The target is a bacterial cysteinyl-tRNA ligase anticodon binding domain-containing protein.

Target sequence: MGQVLGLLPADYAELEEKGGGDLDALMQILIDIRNKLRKEKQFALADEIRDRLKQAGIELKDTPQGTEWKLV

Starting nanobody, numbered sequentially along the chain: QVQLQESGGGLVQPGGSLRLSCAASGSTISNYVLGWYRQAPGKQRELVAAILPGGNTGYADSVKGRFTISRDNAKNTVYLQMNSLKPEDTAVYYCTAFDLRTLAFYWGQGTQVTVSS

In silico complex, binder last:
Amino acid sequence: MGQVLGLLPADYAELEEKGGGDLDALMQILIDIRNKLRKEKQFALADEIRDRLKQAGIELKDTPQGTEWKLV
Amino acid sequence: QVQLQESGGGLVQPGGSLRLSCAASGSTISNYVLGWYRQAPGKQRELVAAILPGGNTGYADSVKGRFTISRDNAKNTVYLQMNSLKPEDTAVYYCTAFDLRTLAFYWGQGTQVTVSS
């Protein structure tokens, strides 16, 4: 059972460190799916992926070197 | 909260096939990103396949063309069809459900797949 009072700053650091590898792997696949949709010119579906991620607190940043992500 | 239970693992010869199943209970899977991770002894856990609520799929390069993830929302079940199995595919396979609203991962207990002559 998690903390009732919410997360402390140290808890955030520990959660990011402990769960980052699994989430990072999932995000890479989600980004790959979005990239395929964009190459196929299915922009509405690709935008839906970005929008749903943003609603969940994950922001995508498209750069010339690829798509990056961060928790917001 | 969703509970996940894998089945279908076992011993299979190289070149063979297996179909893993993952039954969900406690919540419907229709809105989750579903996935299969695997972990071989001494290695880090890796994501091998994922399927979005809308049906789009993605795969690790090591399994593309050999593995197929699918979902049956009516049966609340996710599957992994594994063809052309190699010794390198030997691992414990974990079914996962990822909730985009909470960023929570839900994990099954794992099922062993062993590819050996």
């Amino acid at each position: 059972m998690g903390q009732v009072l919410g997360l402390l700053p140290a808890d955030y650091a520990e959660l990011e460190e402990k769960g980052g590898g699994d989430l990072d792997a999932l995000m890479q696949i989600l980004i790959d799916i979005r990239n395929k949709l964009r190459k196929e010119k299915q922009f509405a579906l690709a935008d839906e992926i970005r929008d749903r991620l943003k609603q969940a607190g994950i922001e995508l940043k498209d750069t010339p070197q690829g798509t990056e992500w961060k928790l917001v | 909260q969703v509970q996940l239970q894998e089945s279908g693992g076992g011993l299979v010869q190289p070149g063979g096939s297996l179909r893993l199943s993952c039954a969900a209970s406690g919540s419907t899977i229709s809105n989750y990103v579903l996935g299969w991770y695997r972990q071989a002894p001494g290695k880090q856990r890796e994501l091998v396949a994922a399927i979005l609520p809308g049906g789009n799929t993605g795969y690790a390069d090591s399994v593309k063309g050999r593995f197929t993830i699918s979902r049956d929302n009516a049966k609340n079940t996710v599957y992994l069809q594994m063809n052309s199995l190699k010794p390198e595919d030997t691992a414990v396979y974990y079914c996962t459900a990822f909730d985009l609203r909470t960023l929570a991962f839900y994990w099954g207990q794992g099922t062993q797949v062993t590819v050996s002559s």

Every structure and every effect on binding described here comes from computation, not from an experiment.

## Trial 1: T28S

If T28S is introduced, binding is predicted to improve. The mutation removes a methyl group in the binder's CDR1, but neither threonine nor serine makes steady contact with the target, so the contacts do not explain the gain. T28S joins the parent sequence, the best design so far and the basis for the next trial.

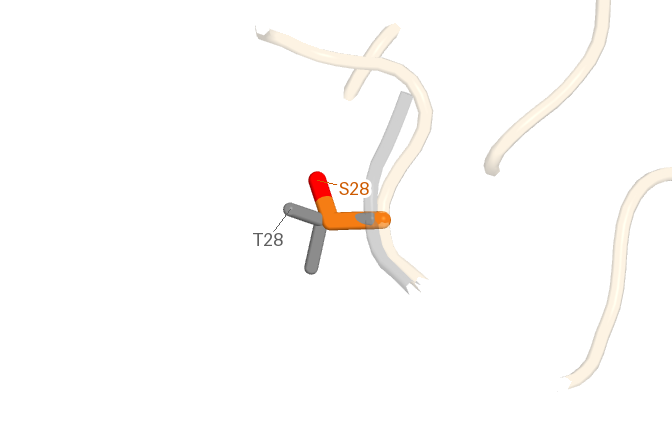
T28S, with no target residue close enough to draw; close-ups show the old side chain in gray, the new one in orange and target residues in blue. Throughout, dashed lines are the polar contacts of just the one model drawn; some don't hold up in repeat predictions, and the text doesn't count them.

## Trial 2: V33R

Swap in V33R and the binder is expected to end up much weaker. In the parent sequence, V33 of CDR1 grazes the target's L26 and L30, whereas the arginine variant cannot be placed on the target with confidence. A long, charged side chain probably fits poorly against these leucines, so valine stays.

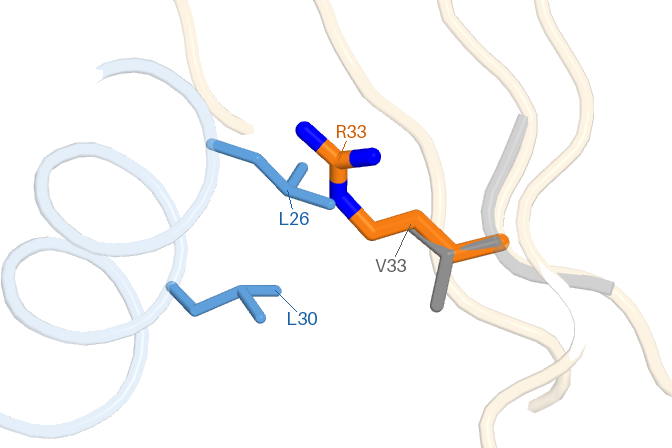
V33R overlaid on the parent pose, with target residues L26 and L30.

## Trial 3: N56R

The N56R variant's affinity is estimated to be far lower than that of the parent sequence. N56, in CDR2, rests against the target's I33, and with arginine no reliable complex emerges. The added length and charge may be hard to accommodate on this largely nonpolar surface. The mutation is dropped.

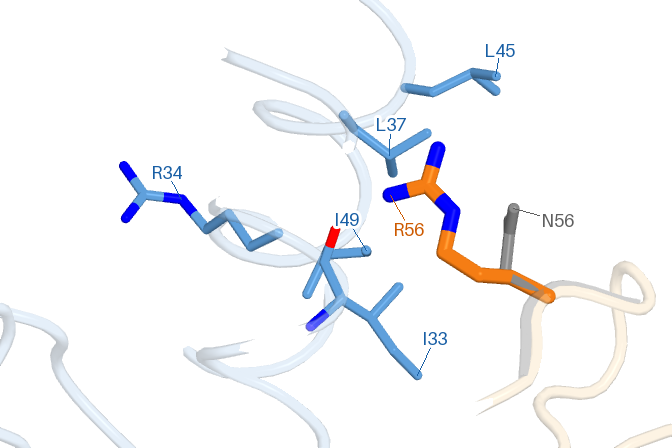
N56R overlaid on the parent pose, with target residues I33, R34, L37, L45 and I49.

## Trial 4: L103F

In the modelled complex, L103F sharply reduces affinity. The CDR3 leucine packs against the target's A56 and I58, and phenylalanine keeps both while also reaching L71. The contacts alone do not explain the loss, though the rigid ring may fit less comfortably than leucine. Touching more of the target is no guarantee of a better design, and L103 is retained.

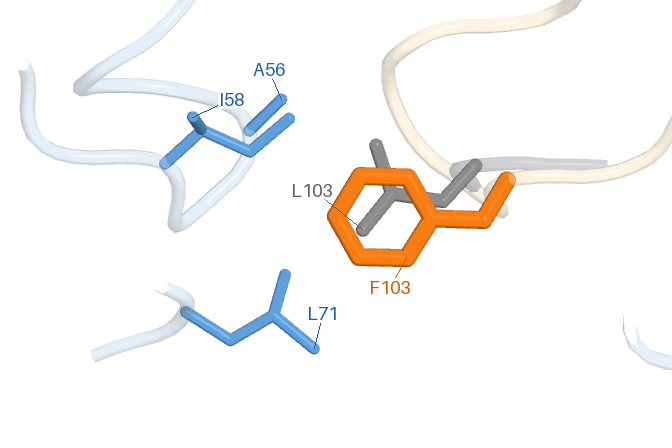
L103F with target residues A56, I58 and L71.

## Trial 5: L100V

The predicted effect of L100V on binding, judged against the parent sequence, is a reduction. L100, in CDR3, only brushes the target's R52, L53 and A56, while valine settles against L53 alone. The shorter side chain may cover too little of this stretch of helix. Leucine stays for the next trial.

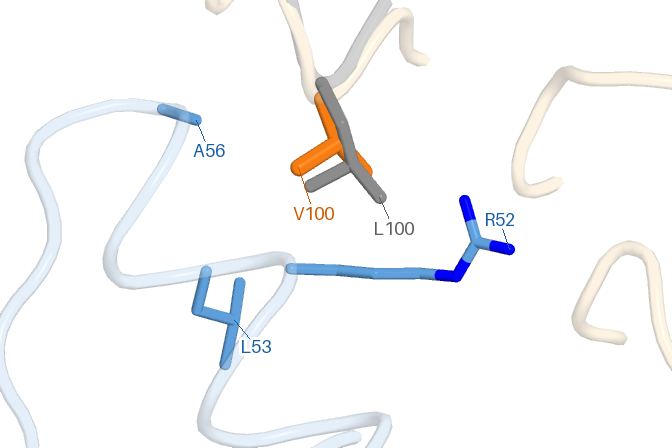
L100V with target residues R52, L53 and A56.

## Trial 6: L52V+N56P+L100F

With L52V+N56P+L100F, the binder is predicted to hold the target more firmly. In CDR2, L52 packs against the target's L30, I33 and I49, which the smaller valine only skims. Proline at binder position 56 lies against the target's L37, where asparagine met I33. In CDR3, F100 turns leucine's glancing contacts with the target's R52 and L53 into solid packing.

Neighboring binder residues engage too: V33 packs against the target's L30, P53 meets its R52, and T57 forms a backbone hydrogen bond with its K36. Proline may stiffen CDR2, and an aromatic ring suits both a leucine and the aliphatic stem of an arginine. No mutation can be credited individually, and all three enter the parent sequence.

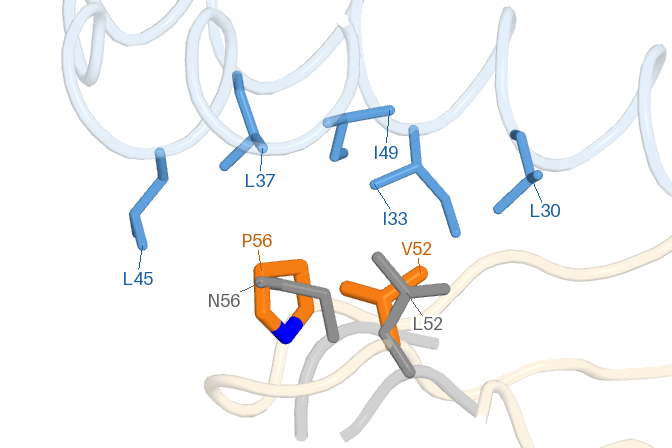
L52V+N56P with target residues L30, I33, L37, L45 and I49.

## Trial 7: V33I

If V33I is introduced, the computed verdict is impaired binding. Both valine and isoleucine pack against the target's L30, so the extra carbon brings no new partner. Taken with V33R, this suggests that the site has little room for anything larger than valine, which is kept.

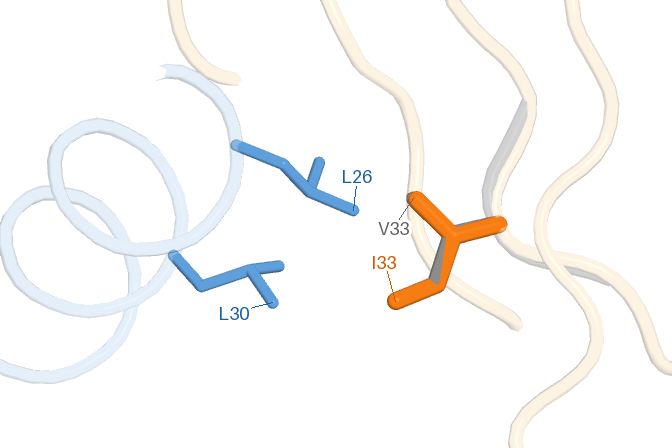
V33I with target residues L26 and L30, the parent overlaid on the variant's pose.

## Trial 8: V52S

Swap in V52S and the model gives a far weaker binder. V52 makes only light contact with the target's L30, I33 and I49, yet the serine variant has no dependable binding pose. A hydroxyl is probably a poor substitute for nonpolar cover over this hydrophobic patch. V52 remains.

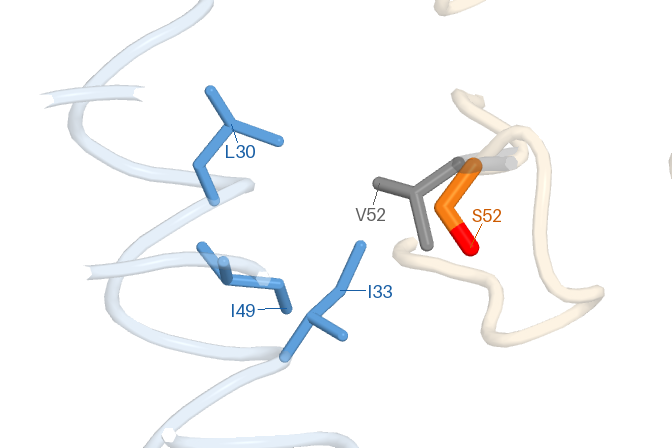
V52S overlaid on the parent pose, with target residues L30, I33 and I49.

## Trial 9: P56L

The P56L variant's estimated affinity falls far below that of the parent sequence. Proline sits against the target's L37, and with leucine the binder's placement becomes uncertain. Since both residues are nonpolar, proline's compact shape or its restraint on the backbone may be what matters. Proline is kept.

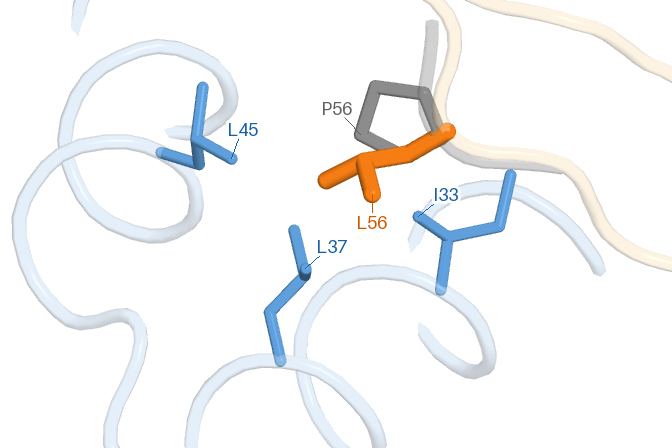
P56L overlaid on the parent pose, with target residues I33, L37 and L45.

## Trial 10: F98Y

For the binder in complex with the target, F98Y is predicted to lower affinity steeply. Tyrosine packs against the target's L23 and L26, just as this CDR3 phenylalanine does, but the binder shifts on the target. The added hydroxyl probably lacks space or a polar partner among these leucines. The parent sequence keeps F98.

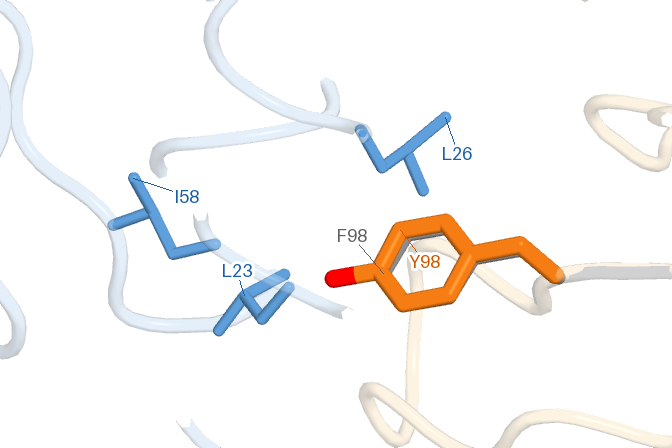
F98Y with target residues L23, L26 and I58, the parent overlaid on the variant's pose.

## Trial 11: A50S

Relative to the parent sequence, the computed effect of A50S is a large reduction in binding. A50, in CDR2, lightly touches the target's L26, I29 and I33, and serine leaves the complex without a trustworthy pose. Even a small polar group seems costly in such hydrophobic surroundings, so alanine stays.

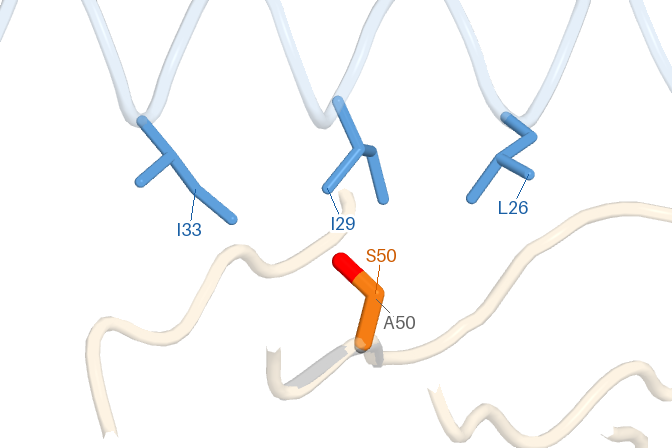
A50S overlaid on the parent pose, with target residues L26, I29 and I33.

## Trial 12: T57I+F98L+F100R

With T57I+F98L+F100R, the binder is expected to hold the target much less firmly. In the parent sequence, T57 makes a backbone hydrogen bond with the target's K36, F98 packs against its L23 and L26, and F100 against its R52 and L53. The variant yields no convincing complex.

Losing both aromatic rings could weaken the packing, and R100 would bring positive charge near the target's R52. The individual effects cannot be separated, and none of these mutations is carried forward.

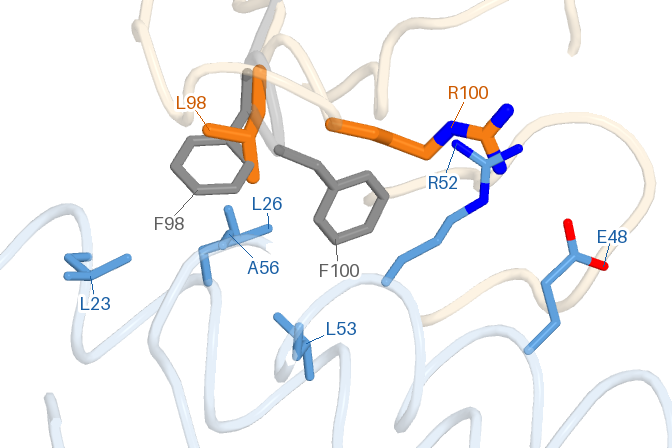
F98L+F100R overlaid on the parent pose, with target residues L23, L26, E48, R52, L53 and A56.

## Trial 13: A50F

If A50F is introduced, binding is predicted to suffer badly. Alanine just reaches the target's L26, I29 and I33, but the phenylalanine variant finds no reliable pose. The ring matches their nonpolar character, so its bulk is the likely problem. A50 is retained.

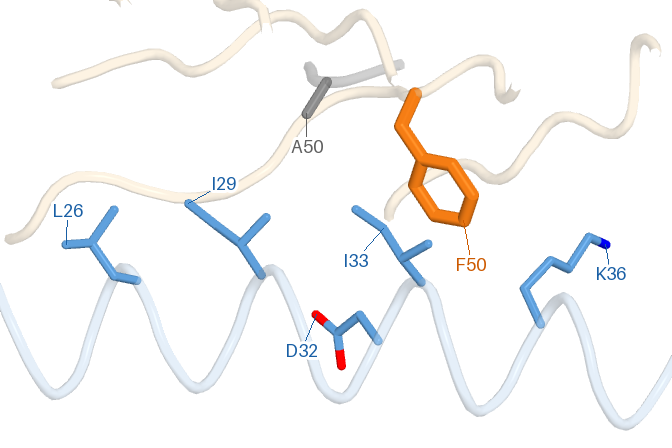
A50F with target residues L26, I29, D32, I33 and K36.

## Trial 14: D99S

Swap in D99S and the result is predicted to be a stronger binder. Neither residue at this CDR3 position contacts the target steadily, and the backbone hydrogen bond between the binder's T57 and the target's K36 disappears, so the contacts do not account for the gain. Removing a charge between the binder's F98 and F100 might help the loop indirectly. D99S becomes part of the parent sequence.

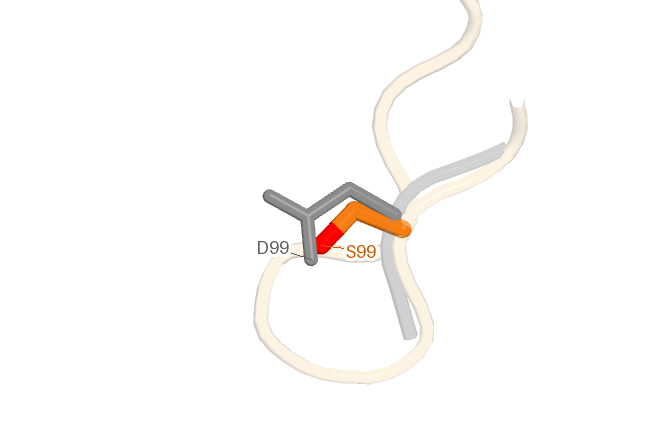
D99S, with no target residue close enough to draw.

## Trial 15: P56L

In a background that now includes D99S, the P56L variant's affinity is estimated to be far lower than that of the parent sequence. This time a pose is obtained: leucine keeps proline's contact with the target's L37 and adds I33, but the binder's P53 loses its packing against the target's R52. Proline may help hold CDR2 in a shape that serves its neighbors, and it stays.

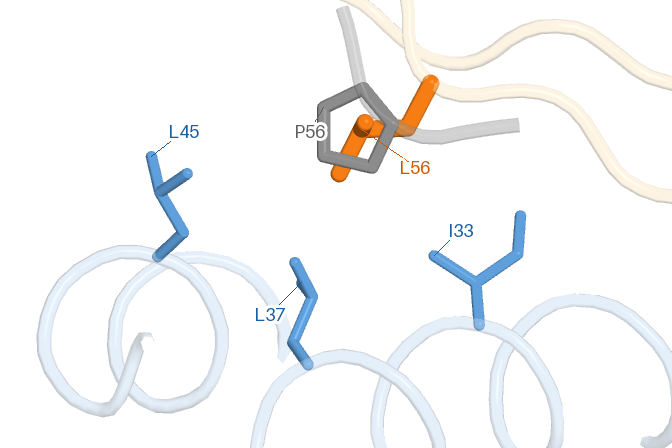
P56L with target residues I33, L37 and L45.

## Trial 16: A50K

In the modelled complex, A50K strongly reduces affinity. Lysine replaces a methyl group that skirts the target's L26, I29 and I33, and the variant cannot be positioned confidently. It likely combines the drawbacks of serine's polarity and phenylalanine's size, so the mutation is discarded.

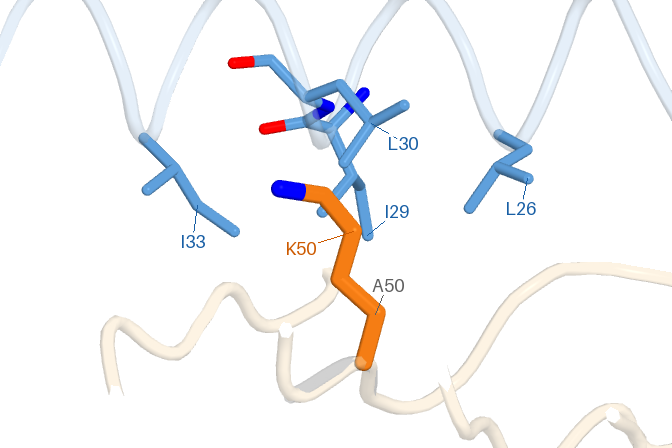
A50K overlaid on the parent pose, with target residues L26, I29, L30 and I33.

## What the target wants from a binder

The best design overall carries T28S+L52V+N56P+D99S+L100F. It is predicted to bind far better than the starting nanobody, with a confidently modelled interface.

Final sequence: QVQLQESGGGLVQPGGSLRLSCAASGSSISNYVLGWYRQAPGKQRELVAAIVPGGPTGYADSVKGRFTISRDNAKNTVYLQMNSLKPEDTAVYYCTAFSFRTLAFYWGQGTQVTVSS

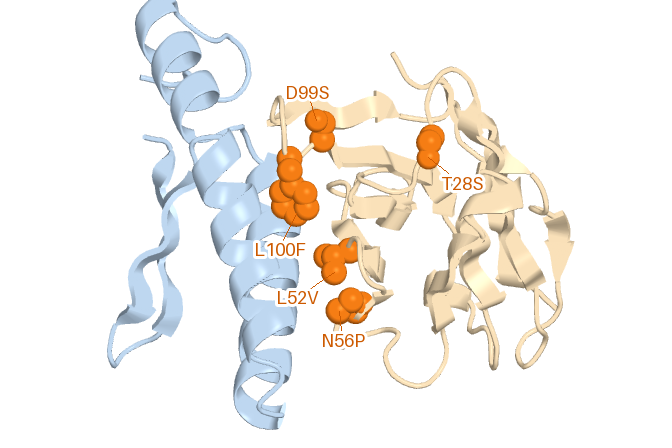
The final complex, with the target in pale blue, the binder in pale orange and side chains that differ from the start as orange spheres.

The predictions favor closely fitting nonpolar side chains over the target's mostly helical, hydrophobic face. In CDR3, that means phenylalanine at 98 against the target's L23 and L26, and leucine at 103 against its A56 and I58. F100, introduced only alongside other mutations, covers the target's R52 and L53.

In CDR1 and CDR2, the predictions favor compact residues: V33 against the target's L30, A50 and V52 over its hydrophobic patch, P53 beside its R52 and P56 against its L37. Serine is preferred at binder positions 28 and 99, although neither touches the target steadily.

The target's D22 provides a polar anchor, forming a salt bridge with framework R45 and a hydrogen bond through its backbone with framework Y37. The binder's F105 and W107 also pack against it, with F105 extending to the target's L23 and L26, while framework L47 covers the target's A25, L26 and I29. These binder positions are never varied, so their tolerance is unknown.

The predictions disfavor long, charged side chains at binder positions 33, 50 and 56, hydroxyl groups at 50, 52 and 98, extra bulk at 33, 50 and 103, and shortening to valine at 100. They also disfavor replacing P56 with leucine, even when the larger residue touches more of the target.